Interviewer: What surface of the target, a zinc-ribbon domain-containing protein from Eubacteriales, does the binder cover?

Designer: A helical stretch near the N-terminus, hydrophobic at one end and more polar and charged at the other. Structures and outcomes here are computed, not measured: every effect rests on how a predicted interface is rated.

Interviewer: The target is MATFDDVVDKAKDFAETAGKKAERVVEISRLKLQVSQINSDIRRAYEKLGSAVYNMKKANYEDADLISSVVEEIDGFVEERASTEAKLAALKNQVVCDTCGAKNPQEAVYCVKCGSRLMDAEG

The starting minibinder is QSERERRRERREEERRRREREEFLEFVRYKIEFLERALADARQRLDELRNDGNNRDQYINVRDDIEKLEDKLEFFEVIEEVIEEALQ

In silico complex, binder last:
Amino acid sequence: MATFDDVVDKAKDFAETAGKKAERVVEISRLKLQVSQINSDIRRAYEKLGSAVYNMKKANYEDADLISSVVEEIDGFVEERASTEAKLAALKNQVVCDTCGAKNPQEAVYCVKCGSRLMDAEG
Amino acid sequence: QSERERRRERREEERRRREREEFLEFVRYKIEFLERALADARQRLDELRNDGNNRDQYINVRDDIEKLEDKLEFFEVIEEVIEEALQ
């Protein structure tokens, strides 16, 4: 396994035999982990910014281009986090029909596509 | 009907099942590793809390614990999915 994405892809292949519910659970978990990784990237970028400013003060020089570059990097991570959190929130607010796989509003009693009841776990 | 095709399908099914079991063992190994790392990090956090001298390290270890917990949860979900596929 070379990357995290390779592990997720393998798990998705196995999840297909367990149905759409398993695929949704895996995707939610993937997005949670992605947010955790982005948070780590943001923390490291702030540390990089702090280190850069500290070194500039100790060596009595300025490099505004470096500061701007790191700030742009942080902005990029913050935007990626917001996008990922939006996808996560959308998945959590939907109910997947166990019968046909259609996505439904969380408060739906019956599937809008096939009419199956959505309130109870399938036995 | 073709016995050659049935025999090929049986070999394919056995290979897929073996691959799933090997992946499950890998996932379980990762879970055990993460559980140990998490226990060590929690002990370090307690030590830093009792010491009181290094707030930056305390915050960093707390962030690492959260990251480890999210990784562990992910692998536990994957384990459950594979186990259901093997039933």

Each mutant alters the parent sequence, the best binder so far. What does Asp56Phe/Lys67Ile do?

Designer: Asp56 has no lasting contact, and Lys67 sits near the target's like-charged Arg44. The pair brings a predicted gain and becomes the parent sequence. Ile67 rests against target Ser36, while Phe56 finds no stable partner. Relieving repulsion may help, though neither mutation is tested alone.

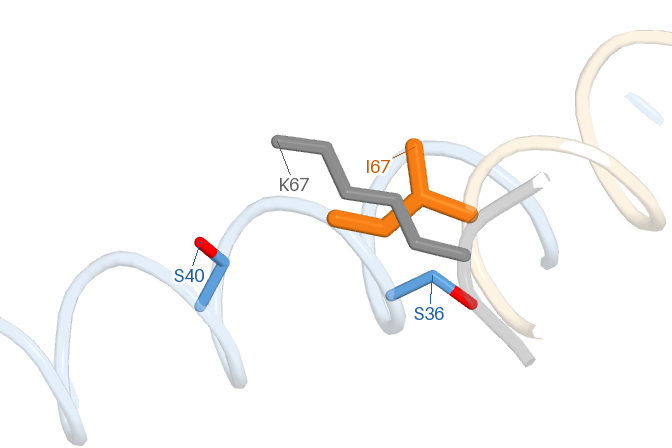
Lys67Ile near Ser36 and Ser40, with the old side chain gray, the new one orange and target residues blue. The close-ups each come from a single predicted structure, whose polar contacts are dashed; the text counts only contacts that most of the models share.

Interviewer: And Glu3Arg/Arg11Glu/Glu66Ala/Ile82Leu?

Designer: Glu3 and Arg11 have no regular target partners, Glu66 grazes target Ser36, and Ile82 meets target Phe14. The prediction is essentially unchanged, so the parent stays. The replacements keep the same contacts, probably explaining the tolerance.

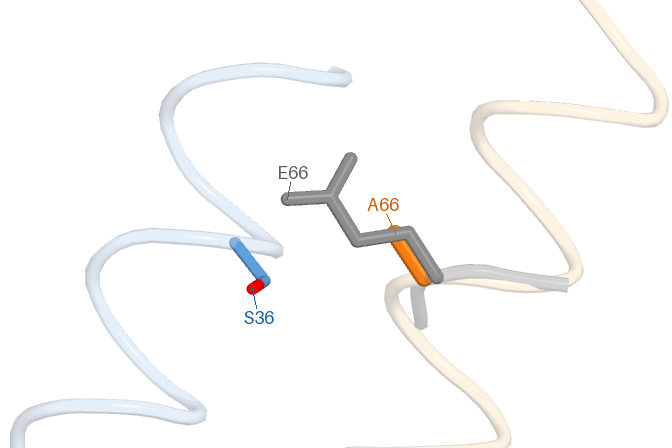
Glu66Ala beside target Ser36.

Interviewer: What about Asp70Glu?

Designer: Asp70 touches the target's Leu33 and hydrogen-bonds to its Ser36. Neither gain nor loss is predicted, and the mutation is dropped. Glu70 touches both without the hydrogen bond, suggesting that bond is dispensable.

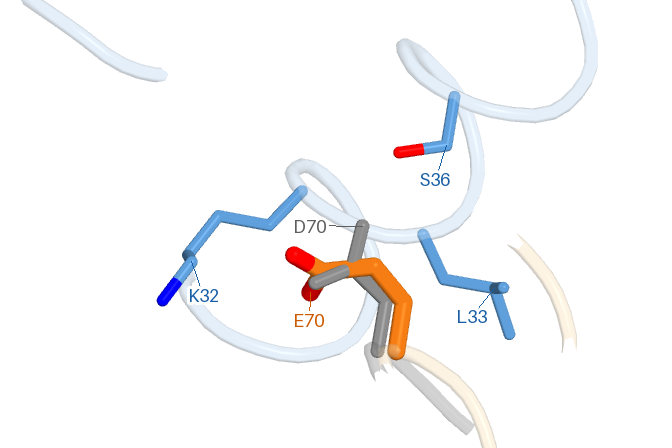
Asp70Glu with target Lys32, Leu33 and Ser36.

Interviewer: How does Phe23Ile/Ile67Phe/Phe75Arg/Ile82Val fare?

Designer: On the target, Phe23 covers Met1, Val7, Lys10 and Ala11; Ile67 meets Ser36; Phe75 meets Phe4 and Val7; and Ile82 meets Phe14. A large predicted loss rules this mutant out. It cannot be placed reliably. Removing aromatic rings and adding charge at a hydrophobic patch could be responsible, but the effects are inseparable.

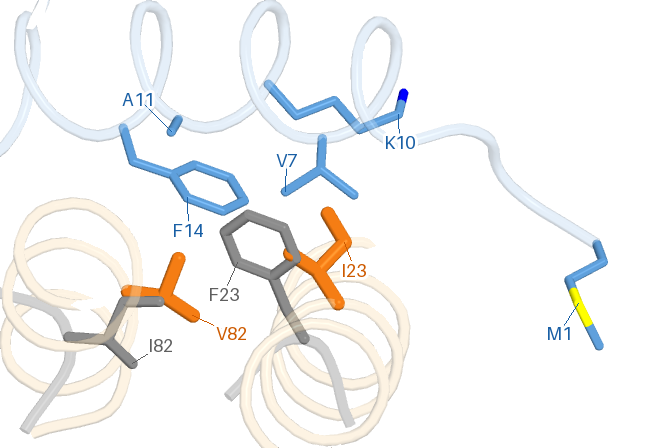
Phe23Ile and Ile82Val with target Met1, Val7, Lys10, Ala11 and Phe14.

Interviewer: Take Arg20Lys/Lys71Asn/Phe74Trp/Phe75Ala.

Designer: Arg20 lies against target Phe14, Lys71 against Leu33, and Phe75 against Phe4 and Val7. Phe74 nestles among target Phe4, Val8, Ser29 and Arg30, with a backbone hydrogen bond to Ser29. The result is a predicted loss, so the parent stands. The binder docks differently: Trp74 meets target Ile28, Lys32, Leu88, Leu91 and Lys92, Asn71 hydrogen-bonds to Lys32, and Ala75 only brushes Phe4. Tryptophan may be too bulky for the original site, although the other mutations could contribute.

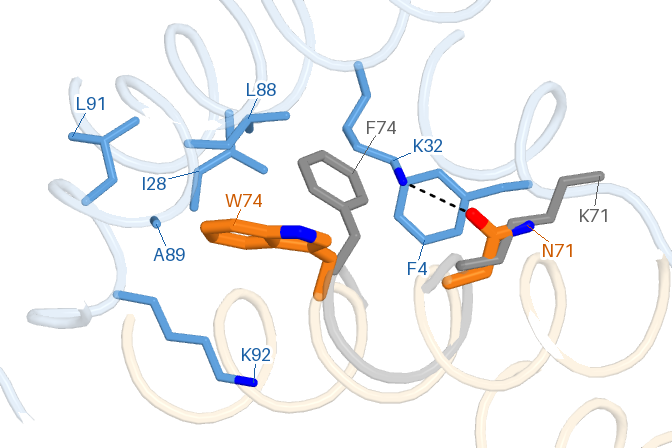
Phe74Trp and Lys71Asn, with the old binder overlaid on the new pose, near target Phe4, Ile28, Lys32, Leu88, Leu91 and Lys92.

Interviewer: And Phe74Asn alone?

Designer: That replaces the same ring between target Phe4, Val8, Ser29 and Arg30. The predicted loss is large, and Phe74 stays. No dependable binding arrangement emerges, probably because a small polar side chain cannot fill that largely nonpolar site.

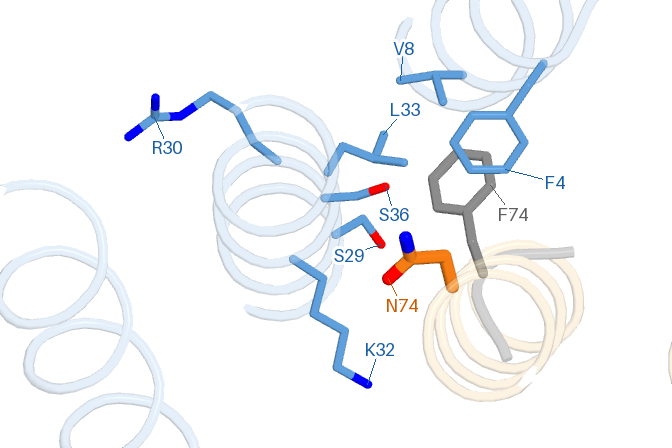
Phe74Asn among target Phe4, Val8, Ser29, Arg30, Lys32, Leu33 and Ser36.

Interviewer: What happens with Ile82Phe?

Designer: Ile82 leans on target Phe14. Swapping it gives a predicted loss and is not kept. Phe82 touches the same residue, so contacts don't explain this; an aliphatic shape may simply fit better.

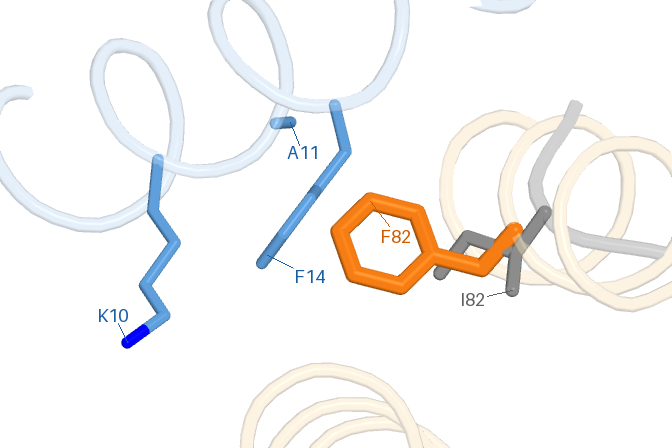
Ile82Phe near target Lys10, Ala11 and Phe14.

Interviewer: And Phe23Arg/Glu66Asp?

Designer: Phe23 spans target Met1, Val7, Lys10 and Ala11, while Glu66 skims Ser36. This pair is set aside with a predicted loss. Its placement is uncertain. Arginine could suit that patch poorly, particularly beside the target's positive Lys10, but Asp66 may share the blame.

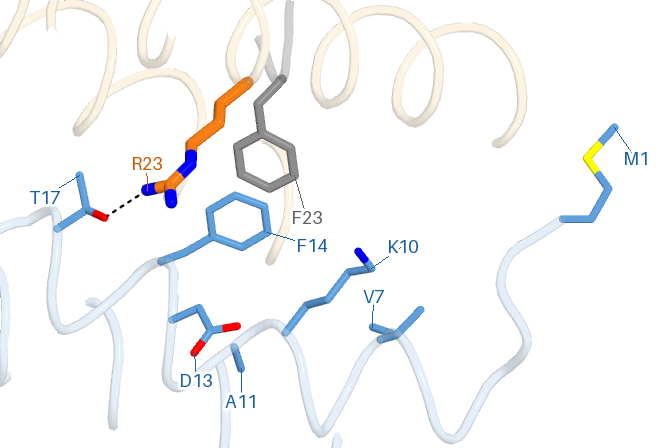
Phe23Arg with target Met1, Val7, Lys10, Ala11, Asp13, Phe14 and Thr17.

Interviewer: What does Asp70Asn do?

Designer: Asp70 still contacts target Leu33 and hydrogen-bonds to Ser36. A predicted gain makes this mutant the parent sequence. Asn70 keeps both interactions and adds target Lys32, while binder Ile67 reaches target Gln37. A neutral amide may sit more comfortably against leucine than a carboxylate does.

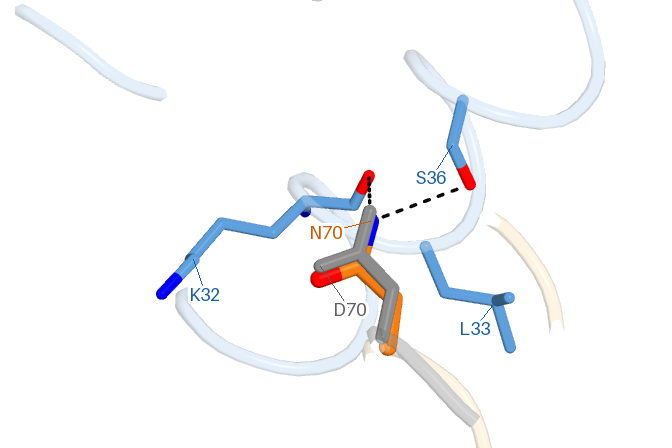
Asp70Asn with target Lys32, Leu33 and Ser36.

Interviewer: How about Arg20Met/Glu66Met?

Designer: Arg20 contacts target Phe14, and Glu66 now rests on Ser36. Together they yield a predicted loss, leaving the parent in place. Met20 retains Phe14, but Met66 merely grazes target Arg43. Losing the Ser36 contact, or arginine's attraction to an aromatic ring, might matter.

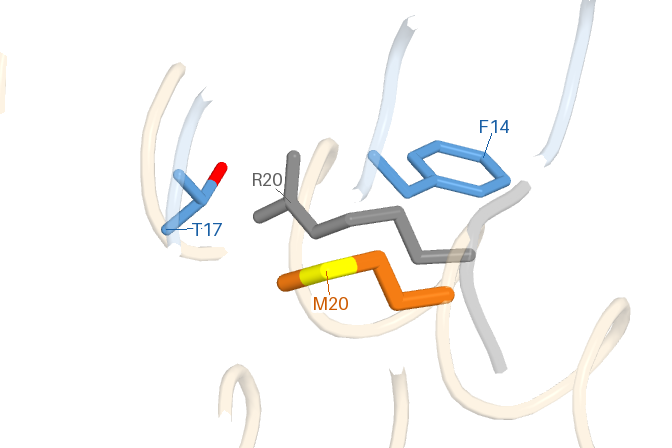
Arg20Met near target Phe14 and Thr17.

Interviewer: Consider Arg55Phe/Phe75Ile/Ile78Val/Val81Ile.

Designer: Arg55 has no consistent partner. Phe75 touches target Val7, Ile78 touches Ala11, and Val81 touches Ala15 and Ala22. These carry forward with a predicted gain. Ile81 now meets target Phe14 and Ala22, Val78 keeps Ala11, Ile75 only brushes Val7, and Phe55 stays unengaged. Binder Phe74 adds target Val26, though other contacts with Val7 and Val26 disappear. The hydrophobic face may fit better overall, with no single mutation earning the credit.

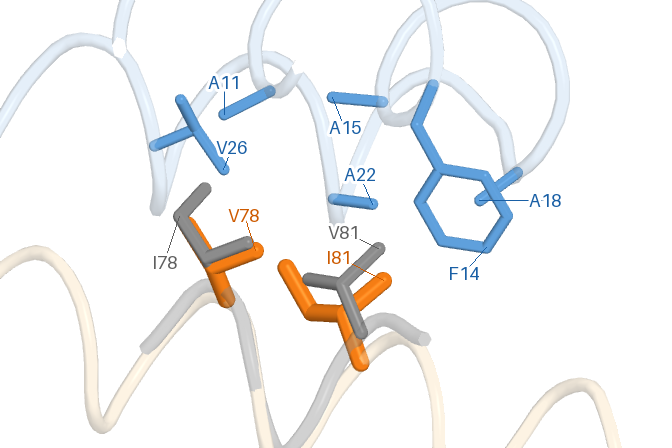
Val81Ile and Ile78Val with target Ala11, Phe14, Ala15, Ala18, Ala22 and Val26.

Interviewer: And Ile59Leu?

Designer: Ile59 just reaches target Arg43. Here there is a predicted gain, and the parent sequence takes the mutation. Leu59 settles against Arg43, and binder Asn60 gains a hydrogen bond to that arginine. Leucine's different branching probably suits the arginine's aliphatic stem.

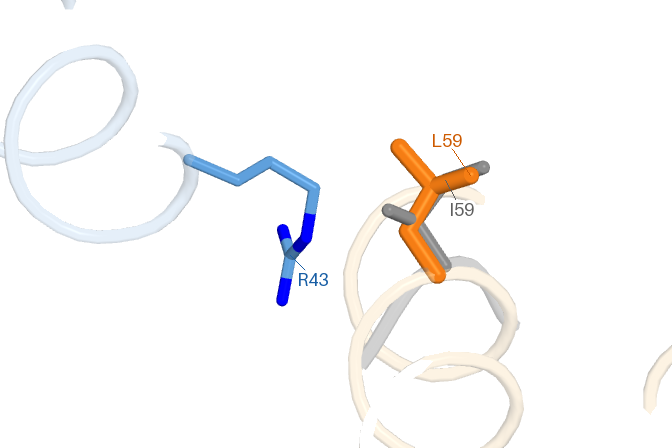
Ile59Leu beside target Arg43.

Interviewer: What about Asn60Lys/Ile75Tyr?

Designer: Asn60 hydrogen-bonds to target Arg43 and touches Arg44; Ile75 skims Val7. The prediction holds level, so neither is adopted. Lys60 disengages and binder Asp64 loses its salt bridge to target Arg44, while Tyr75 meets Phe4 and Val7. The changes may offset each other, or each matter little.

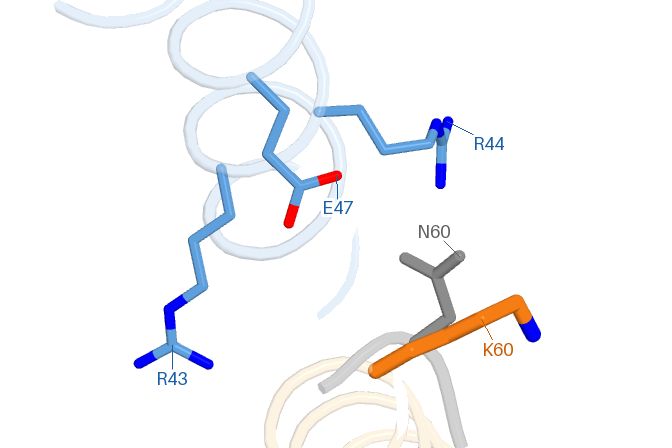
Asn60Lys near target Arg43, Arg44 and Glu47.

Interviewer: And Asn70Gln?

Designer: Asn70 touches target Leu33 and hydrogen-bonds to Ser36. No real change is predicted, and asparagine stays. Gln70 keeps Leu33 but loses the bond, while binder Asp63 gains one to target Ser40. Neutrality seems more important here than length.

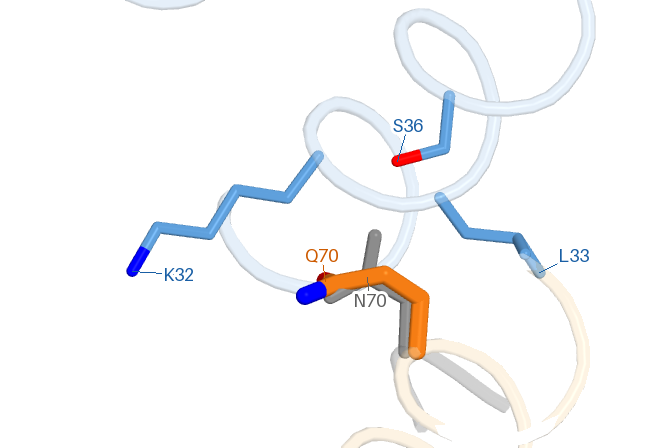
Asn70Gln with target Lys32, Leu33 and Ser36.

Interviewer: How does Phe26Tyr/Ile75Tyr compare?

Designer: Phe26 rests on target Val7, which Ile75 grazes. The mutant is predicted to match the parent, which is retained. Tyr26 adds target Met1 and Tyr75 adds Phe4, but binder Phe74 loses target Ala11 and Val26. Contacts appear to be redistributed without improving the fit.

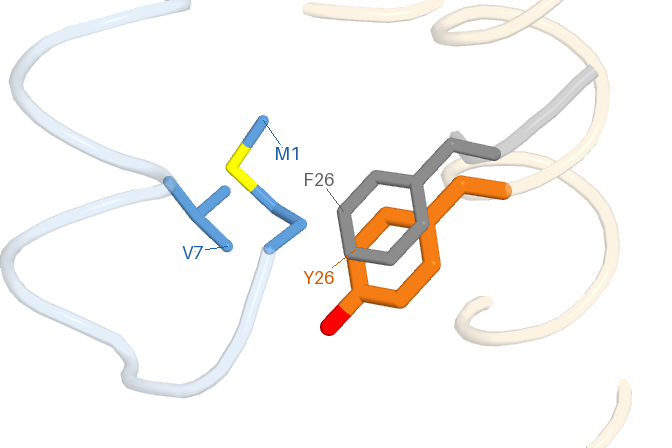
Phe26Tyr near target Met1 and Val7.

Interviewer: And Phe23Leu/Asp63Pro/Ile67Tyr/Ile75Arg?

Designer: Phe23 covers target Lys10, Ala11 and Phe14. Asp63 touches Ser40 and forms a salt bridge with Arg43, Ile67 meets Ser36 and Gln37, and Ile75 brushes Val7. The combination suffers a large predicted loss and is discarded. Leu23, Tyr67 and Arg75 still touch the target, but Pro63 cannot form the salt bridge, and binder Leu59, Asn60 and Asp64 lose interactions with the target's arginines. Proline may distort the helix, though it is not tested separately.

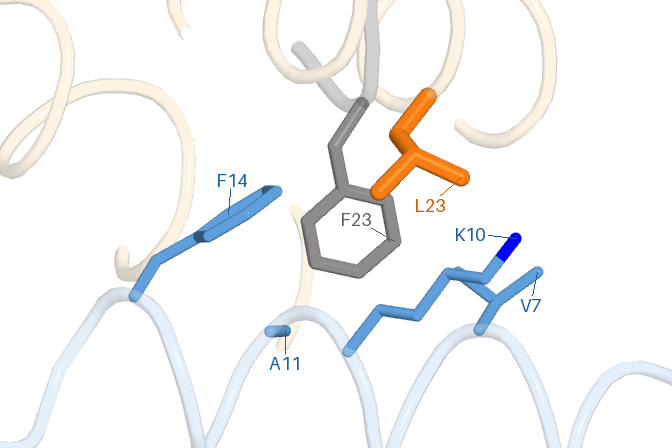
Phe23Leu with target Val7, Lys10, Ala11 and Phe14.

Interviewer: Which design comes out best?

Designer: The one carrying Arg55Phe/Asp56Phe/Ile59Leu/Lys67Ile/Asp70Asn/Phe75Ile/Ile78Val/Val81Ile, with a confidently modelled interface and a large predicted gain over the start. Its sequence is QSERERRRERREEERRRREREEFLEFVRYKIEFLERALADARQRLDELRNDGNNFFQYLNVRDDIEILENKLEFIEVVEEIIEEALQ

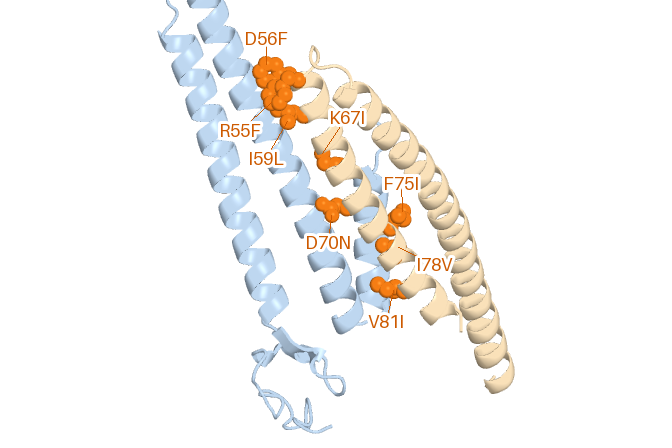
The whole final complex, with the target pale blue, the binder pale orange and side chains differing from the start as orange spheres.

Interviewer: What does this target want from a binder?

Designer: The predictions favor phenylalanine at binder position 74, amid target Phe4, Val8, Ala11, Val26, Ser29 and Arg30. Around it, they favor aliphatic side chains at 77, 78, 81 and 82 against target Val25, Ala11, Ala22 and Phe14. Binder Phe23 also looks worth keeping, though it is never changed alone.

Toward the polar end, they favor a neutral amide at 70 beside target Leu33 and leucine at 59 against Arg43. The best design also has isoleucine at 67 over target Ser36 and Gln37, and aspartates at 63 and 64 pairing with Arg43 and Arg44.

The clearest things to avoid are a small polar residue at 74 and phenylalanine at 82. Arginine at 23 or 75, tryptophan at 74, aromatics at 67 and proline at 63 are also suspect, but their predicted losses all come alongside other mutations.